Single-residue swaps in a nanobody against a T9SS type A sorting domain-containing protein

The target was a T9SS type A sorting domain-containing protein from a Chitinophagaceae bacterium.

Target sequence: MKKKTSLFFLVLLISATSLLAQTKSPEKIELPADVSIINAQLDVFKSNVYNHVQLTDLDVEKFDKISITNKQGTVLIKKTVNTPIANMDLSQLEDGVYLLGLWSSTNMREKIIKFIIRR

Starting nanobody, numbered sequentially like the target: QVQLVESGGGLVQPGGSLRLSCAASGFTFGATLMGWYRQAPGKQRELVARFLNEFYEGYADSVKGRFTISGDNAKNTVYLQMNSLKPEDTAVYYCNALDYIGVSGSNAQDYWGQGTQVTVSS

Modelled complex:
Amino acid sequence: MKKKTSLFFLVLLISATSLLAQTKSPEKIELPADVSIINAQLDVFKSNVYNHVQLTDLDVEKFDKISITNKQGTVLIKKTVNTPIANMDLSQLEDGVYLLGLWSSTNMREKIIKFIIRR
Amino acid sequence: QVQLVESGGGLVQPGGSLRLSCAASGFTFGATLMGWYRQAPGKQRELVARFLNEFYEGYADSVKGRFTISGDNAKNTVYLQMNSLKPEDTAVYYCNALDYIGVSGSNAQDYWGQGTQVTVSS
């Protein structure tokens, strides 16, 4: 389902399991299939919160590479994926602004999601 | 202020090579999705290649194996090495930058150079 969500209401953790269950769970970013743009802001509580993020529902026919880049241009995480689930350890990332990129090795497709880590 | 300045276009025979340069200023180069587009007379502008840092490079099918995009972070410059040029590659080539850092959400600030002419003819 394509859903246009107002950018001004985004503290959204998109989860296939629940939209309301973000109490003490690990940070989780799910990408809905065929969604053109997802705006997400990750709020990570200090030390008592998992620093492990799981992407689910990845459209691996469209995207087979994942990156996380800081605002200085450094690629901090890079993965090749061929399943709809990717786990990322964000524990070494400091507070700040980051880009999550989904890429295709065969076509020029990309989806870029800016997110914020605040602990 | 953001500027993109292309150079390196010119007239070349079929089978020849050219190297285009795009010097960028006014944004963080390594966090910006860089690209080359081209527009032939009477045609729509089309994406040729994309580049993000040393991590990602992608190519249109019509240029795969012949064109190579690369970058130099120290010079804030992206390059397009064009080999085995064909008359069909004749176009104005434009450098493009999509900067996601300075804008809200997943939107990007879109910047374009002035273009550089590439002509491939006998």

All structures and effects on binding were computed, and none was measured.

The first mutant changed Gly105 to Phe in CDR3 of the starting nanobody, which served as the template. The glycine had only grazed target Asn39 and Lys114. Introducing this swap sharply lowered the predicted affinity, and the template was kept. The mutant could not be placed reliably on the target, so its contacts were unknown. The loop may have lacked room for a side chain here, or needed a backbone shape that only glycine adopts easily.

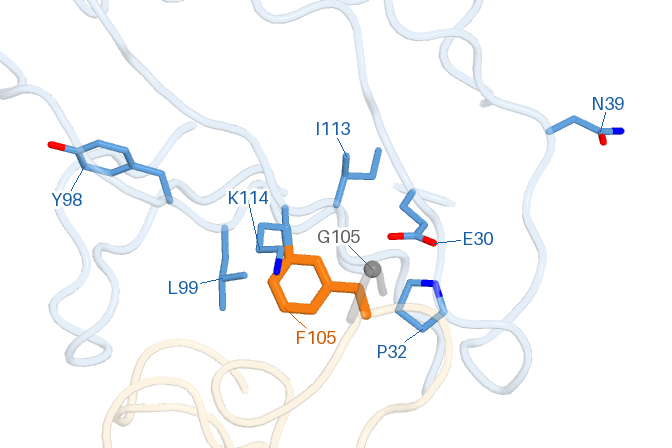
Gly105 to Phe, with the old residue in gray, the new side chain in orange and target residues, including Asn39 and Lys114, in blue. These views use one predicted model apiece and draw its polar contacts as dashes; the description keeps to bonds found in a majority of the models.

Val103 to Gly removed a CDR3 side chain from a residue whose backbone hydrogen-bonded to target Lys114. Compared with the template, this swap was predicted to enhance affinity, and the mutant became the new template. Gly103 kept the bond, while binder Arg50 stopped packing against target Glu110 and binder Phe55 against target Lys65. These contacts did not explain the gain, although a more flexible loop may have settled more easily against the target.

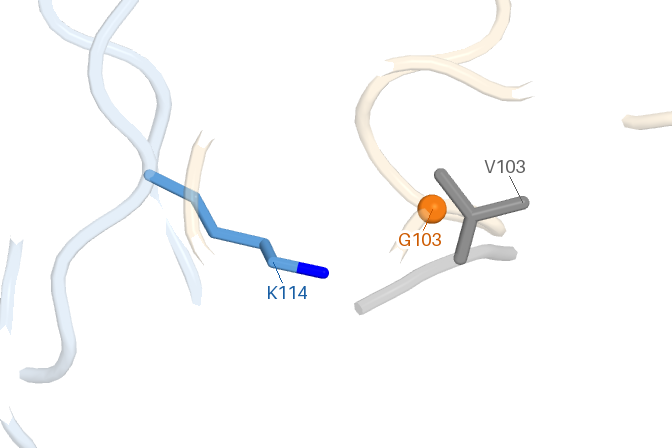
Val103 to Gly, shown with target Lys114.

Ser106, also in CDR3, lay in faint contact with target Ile112, Ile113 and Lys114 and was changed to Gly. Given this swap, the binder was expected to bind about as well as before, and the serine was retained. Gly106 made no lasting contact with the target, suggesting that the serine side chain had contributed little.

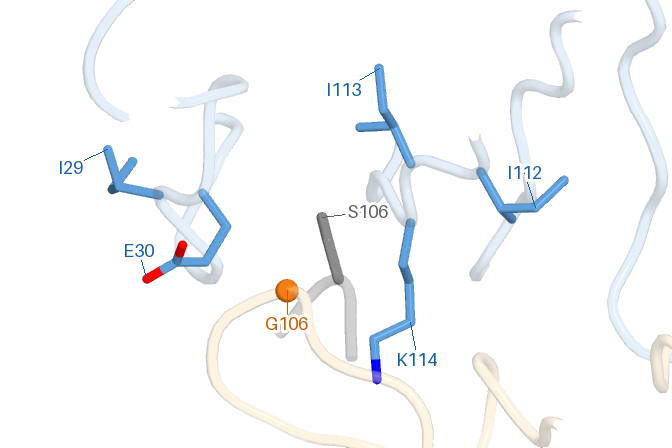
Ser106 to Gly, with target residues including Ile112, Ile113 and Lys114.

In CDR1, Gly30 to Leu added a side chain where the binder had just brushed target Gln72 and Gly73. In terms of predicted binding, the mutant was essentially unchanged, and it was not carried forward. Leu30 rested against target Gly73, but this contact with a loop probably buried too little nonpolar surface to matter.

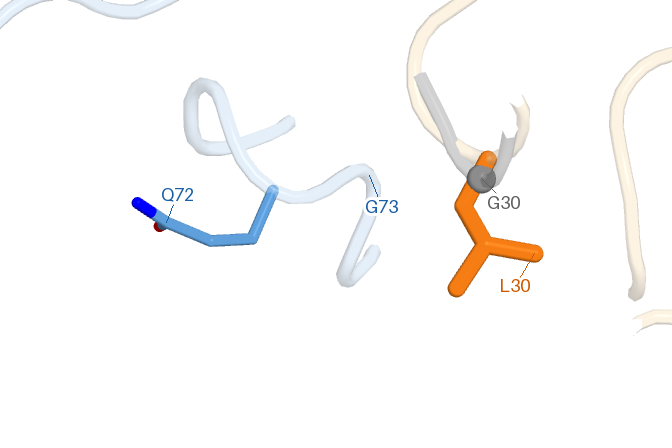
Gly30 to Leu, shown with target Gln72 and Gly73.

The neighboring binder residue, Ala31, sat against target Lys71 and was swapped for Tyr. This appeared to leave the modelled affinity lower, so the template stood. Tyr31 still touched Lys71 and also reached target Gln72 and Leu99. The wider contact did not account for the loss, though the large ring may have crowded a site better suited to a methyl group.

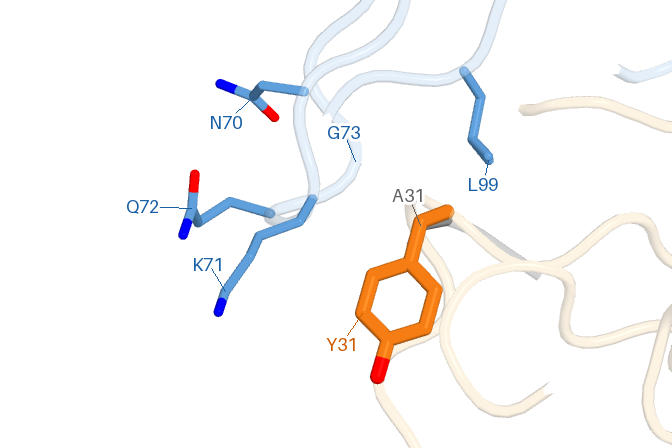
Ala31 to Tyr, with target residues including Lys71, Gln72 and Leu99.

Tyr100 to Asn altered a CDR3 residue that lay against target Leu99 and Ile112 and hydrogen-bonded through its backbone to target Lys114. Of the two designs, the template was by far the better predicted binder and was kept. No dependable binding arrangement emerged for the mutant. A short, polar amide was presumably a poor substitute for a broad ring over these hydrophobic strand residues.

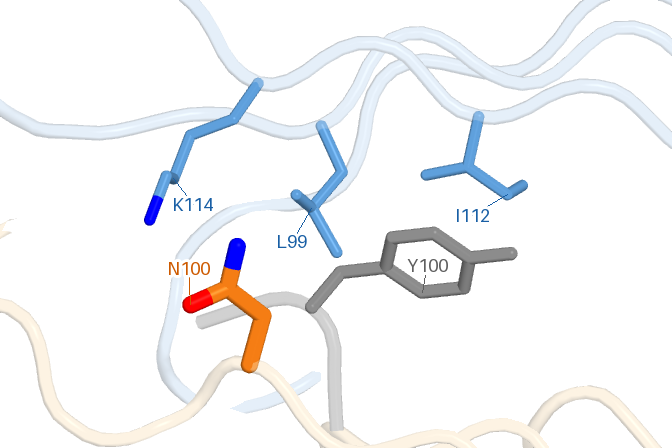
Tyr100 to Asn, with the mutant laid onto the template's pose beside target Leu99, Ile112 and Lys114.

In CDR2, Tyr56 was changed to Phe. The tyrosine had contacted target Trp103 and hydrogen-bonded to the backbone of target Ser104 and Asn107. Introducing the swap kept the computed affinity about the same, and the tyrosine stayed. Phe56 held the Trp103 contact without the hydrogen bonds. Elsewhere, a backbone bond to target Lys114 passed from binder Ile101 to Gly105, and binder Ser106 met target Val44. The hydroxyl thus seemed dispensable in this template.

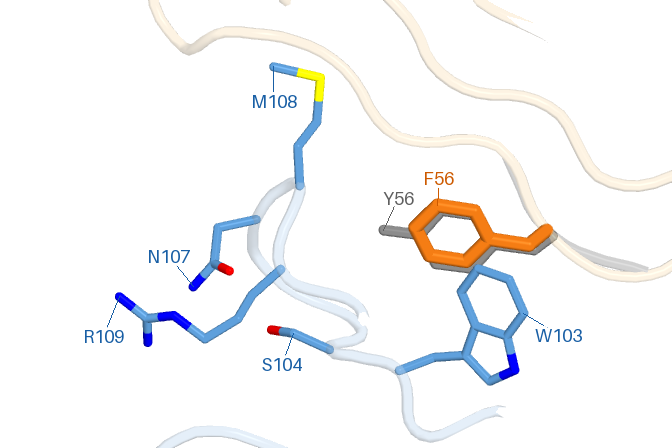
Tyr56 to Phe, with target residues including Trp103, Ser104 and Asn107.

Tyr56 to Arg put a flexible, positively charged side chain in place of the same ring beside target Trp103. Relative to the template, the swap was predicted to reduce affinity, and it was dropped. Arg56 also touched Trp103 and lacked the bonds to the target backbone. Because Phe had lost those bonds without penalty, the likelier cause was the missing aromatic ring or the added charge.

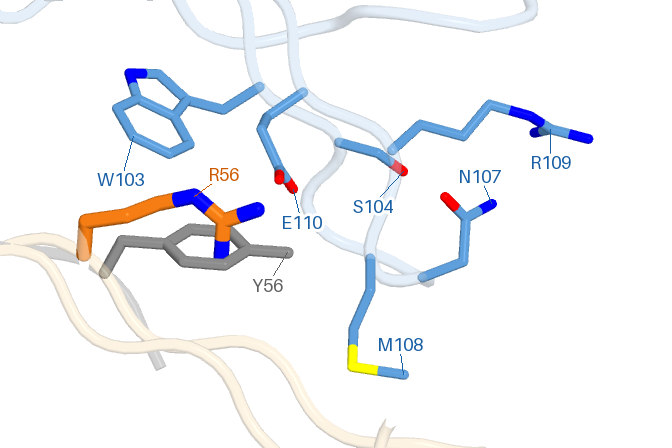
Tyr56 to Arg, with target residues including Trp103, Arg109 and Glu110.

Binder Gly105, which in this template only skimmed target Lys114, was next changed to Glu. With this swap, the binder was expected to bind far worse, and the glycine was kept. The mutant had no reliable position on the target. Although glutamate could in principle pair with the lysine, an acidic and an aromatic side chain had now fared similarly, pointing to a need for glycine's small size or backbone freedom.

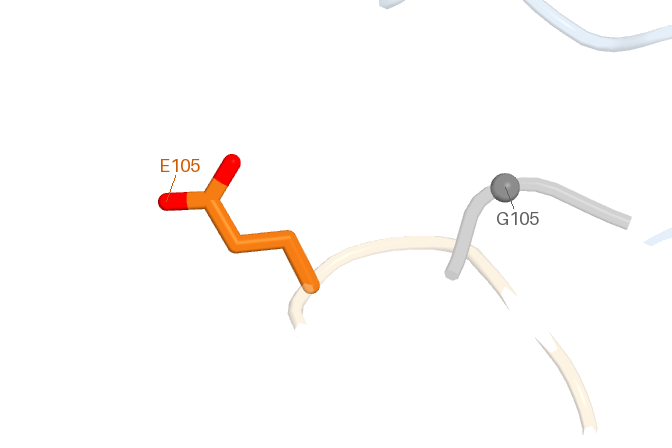
Gly105 to Glu, with the mutant laid onto the template's pose and no target residue near enough to be drawn.

Phe55 to Leu changed a CDR2 residue nestled against target Ser67, Val75, Lys78 and Trp103. Predicted binding was improved, and this mutant, which also carried Gly103, became the template. Leu55 kept the same partners. Binder Tyr56 shifted its hydrogen bonds from target Ser104 and Asn107 to Glu110 and the backbone of Arg109. Binder Gly105 gained a backbone-to-backbone bond with target Lys114, while binder Leu33 lost contact with target Trp103. The smaller hydrophobic side chain may have covered the same patch while letting its neighbors settle more favorably.

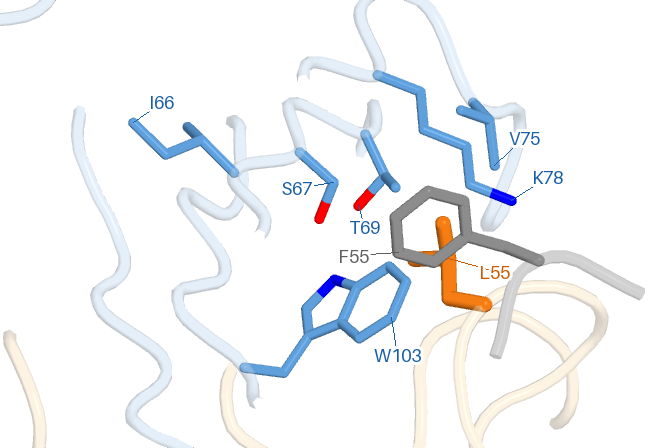
Phe55 to Leu, with target residues including Ser67, Val75, Lys78 and Trp103.

Leu52, a CDR2 residue in marginal contact with target Ile112, was swapped for Ile. The computed affinity appeared to end up lower, and the template was retained. Ile52 had no persistent target contact. Binder Asn53 lost its hydrogen bond to the backbone of target Gly73, although binder Tyr56 regained its bond to target Asn107. Branching closer to the backbone may have disturbed the loop without bringing the side chain any nearer the target.

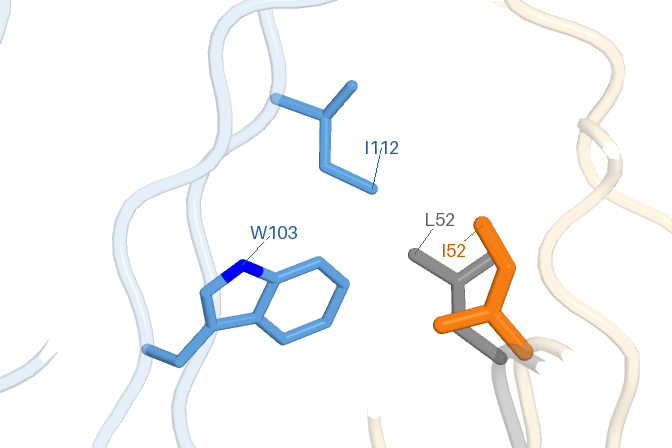
Leu52 to Ile, shown with target Trp103 and Ile112.

Tyr100 to Leu replaced the CDR3 ring that covered target Leu99 and Ile112 with an aliphatic group. Between template and mutant, the predictions favored the template by a wide margin, and it stayed. Leu100 touched the same residues, but the backbone-to-backbone bond between binder Gly105 and target Lys114 disappeared. Hydrophobicity alone was apparently insufficient, and the length or flat shape of tyrosine may have helped to position the loop.

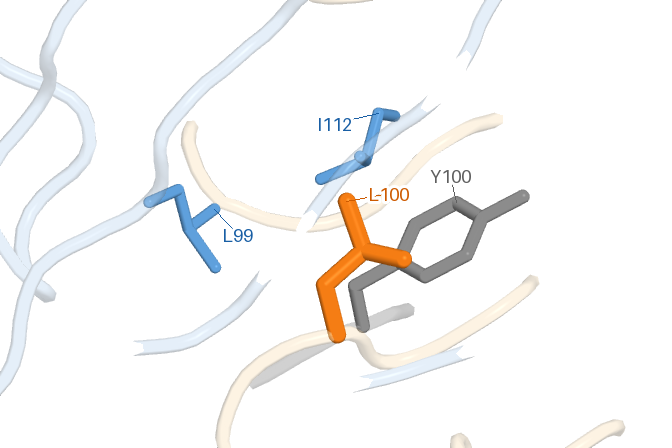
Tyr100 to Leu, shown with target Leu99 and Ile112.

Ile101 to Ala shortened the adjacent CDR3 residue, which leaned on target Lys71 and Leu99 and made a backbone hydrogen bond to target Lys114. Introducing this swap greatly lowered the predicted affinity, and it was discarded. Ala101 retained only glancing contact with Lys71 and Lys114, and binder Gly105 again lost its bond to the Lys114 backbone. The bulk of isoleucine probably both shielded Leu99 and braced CDR3 against the target strand.

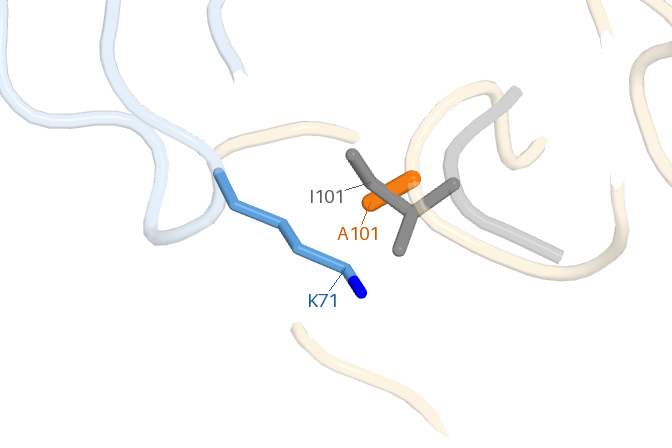
Ile101 to Ala, with the template laid onto the mutant's pose beside target Lys71.

Leu52 to Phe placed an aromatic ring at the CDR2 position that had scarcely reached target Ile112. Compared with the template, the swap was predicted to enhance affinity greatly, and it joined Leu55 and Gly103 in a new template. Phe52 packed against target Thr69, Leu99, Trp103 and Ile112. The backbone of binder Leu55 gained a hydrogen bond to target Lys65, and binder Tyr56 came to rest on target Arg109. At target Lys114, binder Tyr100 gained a backbone bond, while Ile101 lost its own and Gly105 lost its backbone-to-backbone bond. The ring likely filled a largely hydrophobic space over the target strands that neither Leu nor Ile could span.

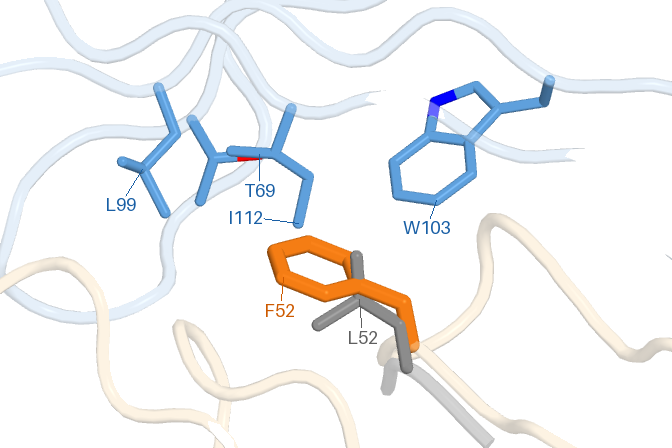
Leu52 to Phe, shown with target Thr69, Leu99, Trp103 and Ile112.

Gly58 in CDR2, which lightly touched target Met108, was changed to His. Given this swap, the binder was expected to bind less well, and the template was kept. His58 lay against target Asn107 and Met108 and hydrogen-bonded to their backbone. The CDR3 bonds to target Lys114 were rearranged, and binder Ser106 gained a backbone bond with target Asp43. The added contacts left the decline unexplained, but making room for the side chain may have shifted the binder.

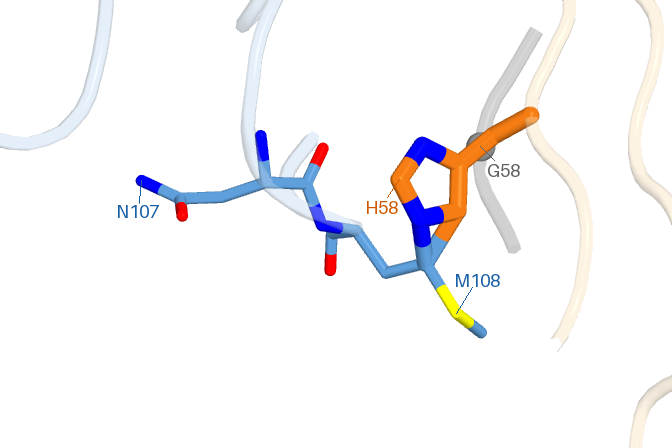
Gly58 to His, shown with target Asn107 and Met108.

Binder Tyr100, still resting on target Leu99 and Ile112 with its backbone bonded to target Lys114, was swapped for Arg. Modelled binding was impaired, and the tyrosine remained. Arg100 kept the Ile112 contact and the Lys114 bond and added a hydrogen bond to the Ile112 backbone, but no longer touched Leu99. Its long side chain seemed to replace only part of the ring's nonpolar coverage.

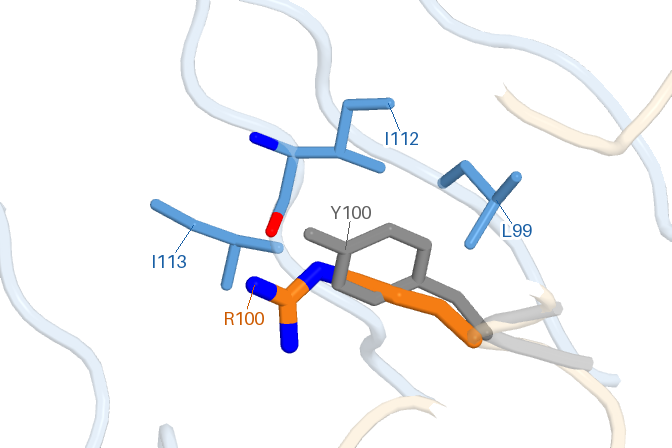
Tyr100 to Arg, with the template laid onto the mutant's pose beside target Leu99, Ile112 and Ile113.

Gly58 to Tyr placed a different ring at the binder position bordering target Met108. This swap seemed to leave the predicted affinity lower and was not adopted. Tyr58 packed against Met108, which did not explain the loss. As with histidine, a bulky residue may have crowded this target loop or strained the binder's backbone.

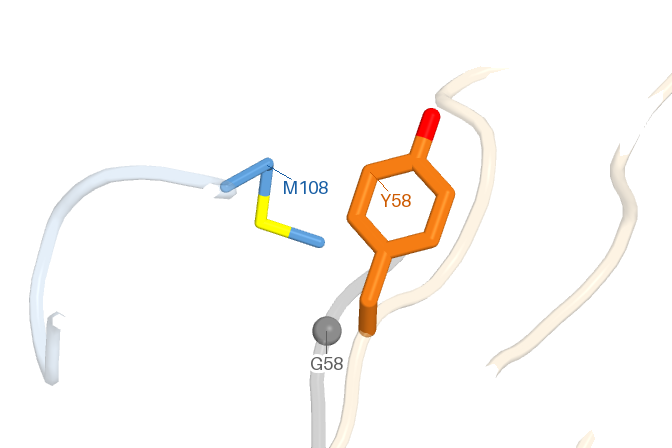
Gly58 to Tyr, shown with target Met108.

The best design overall combined Val103 to Gly, Phe55 to Leu and Leu52 to Phe. It was predicted to bind far better than the starting nanobody, and its interface was modelled with confidence.

Final sequence: QVQLVESGGGLVQPGGSLRLSCAASGFTFGATLMGWYRQAPGKQRELVARFFNELYEGYADSVKGRFTISGDNAKNTVYLQMNSLKPEDTAVYYCNALDYIGGSGSNAQDYWGQGTQVTVSS

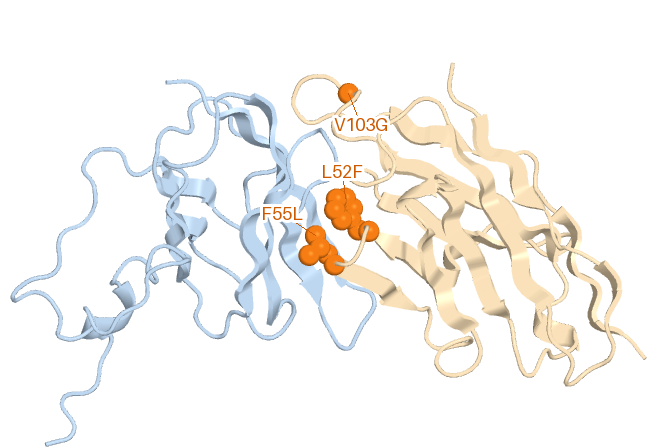
The final complex, with the target in pale blue, the binder in pale orange and the side chains that differ from the start as orange spheres.

Taken together, the predictions favored a binder that covered the hydrophobic strand surface at target Leu99, Trp103 and Ile112 with side chains of suitable shape. On the binder, this meant Phe at 52, Tyr at 100, a bulky hydrophobic residue such as Ile at 101, an aromatic ring at 56 and Leu in preference to Phe at 55. Glycine was favored at 103 and 105, where the CDR3 backbone hydrogen-bonded to target Lys114. Salt bridges from binder Arg50 to target Glu110 and from binder Glu54 to target Lys78 accompanied this core, but their importance was not tested.

The predictions disfavored Asn, Leu or Arg at binder position 100, truncation at 101, Ile at 52, Arg at 56 and larger side chains at 31, 58 and 105, while the swaps at 30 and 106 made little difference. Extra contacts with the target's loops, from positions 30, 31 and 58, brought no predicted benefit, whereas filling the space over its hydrophobic strands gave the largest predicted gain.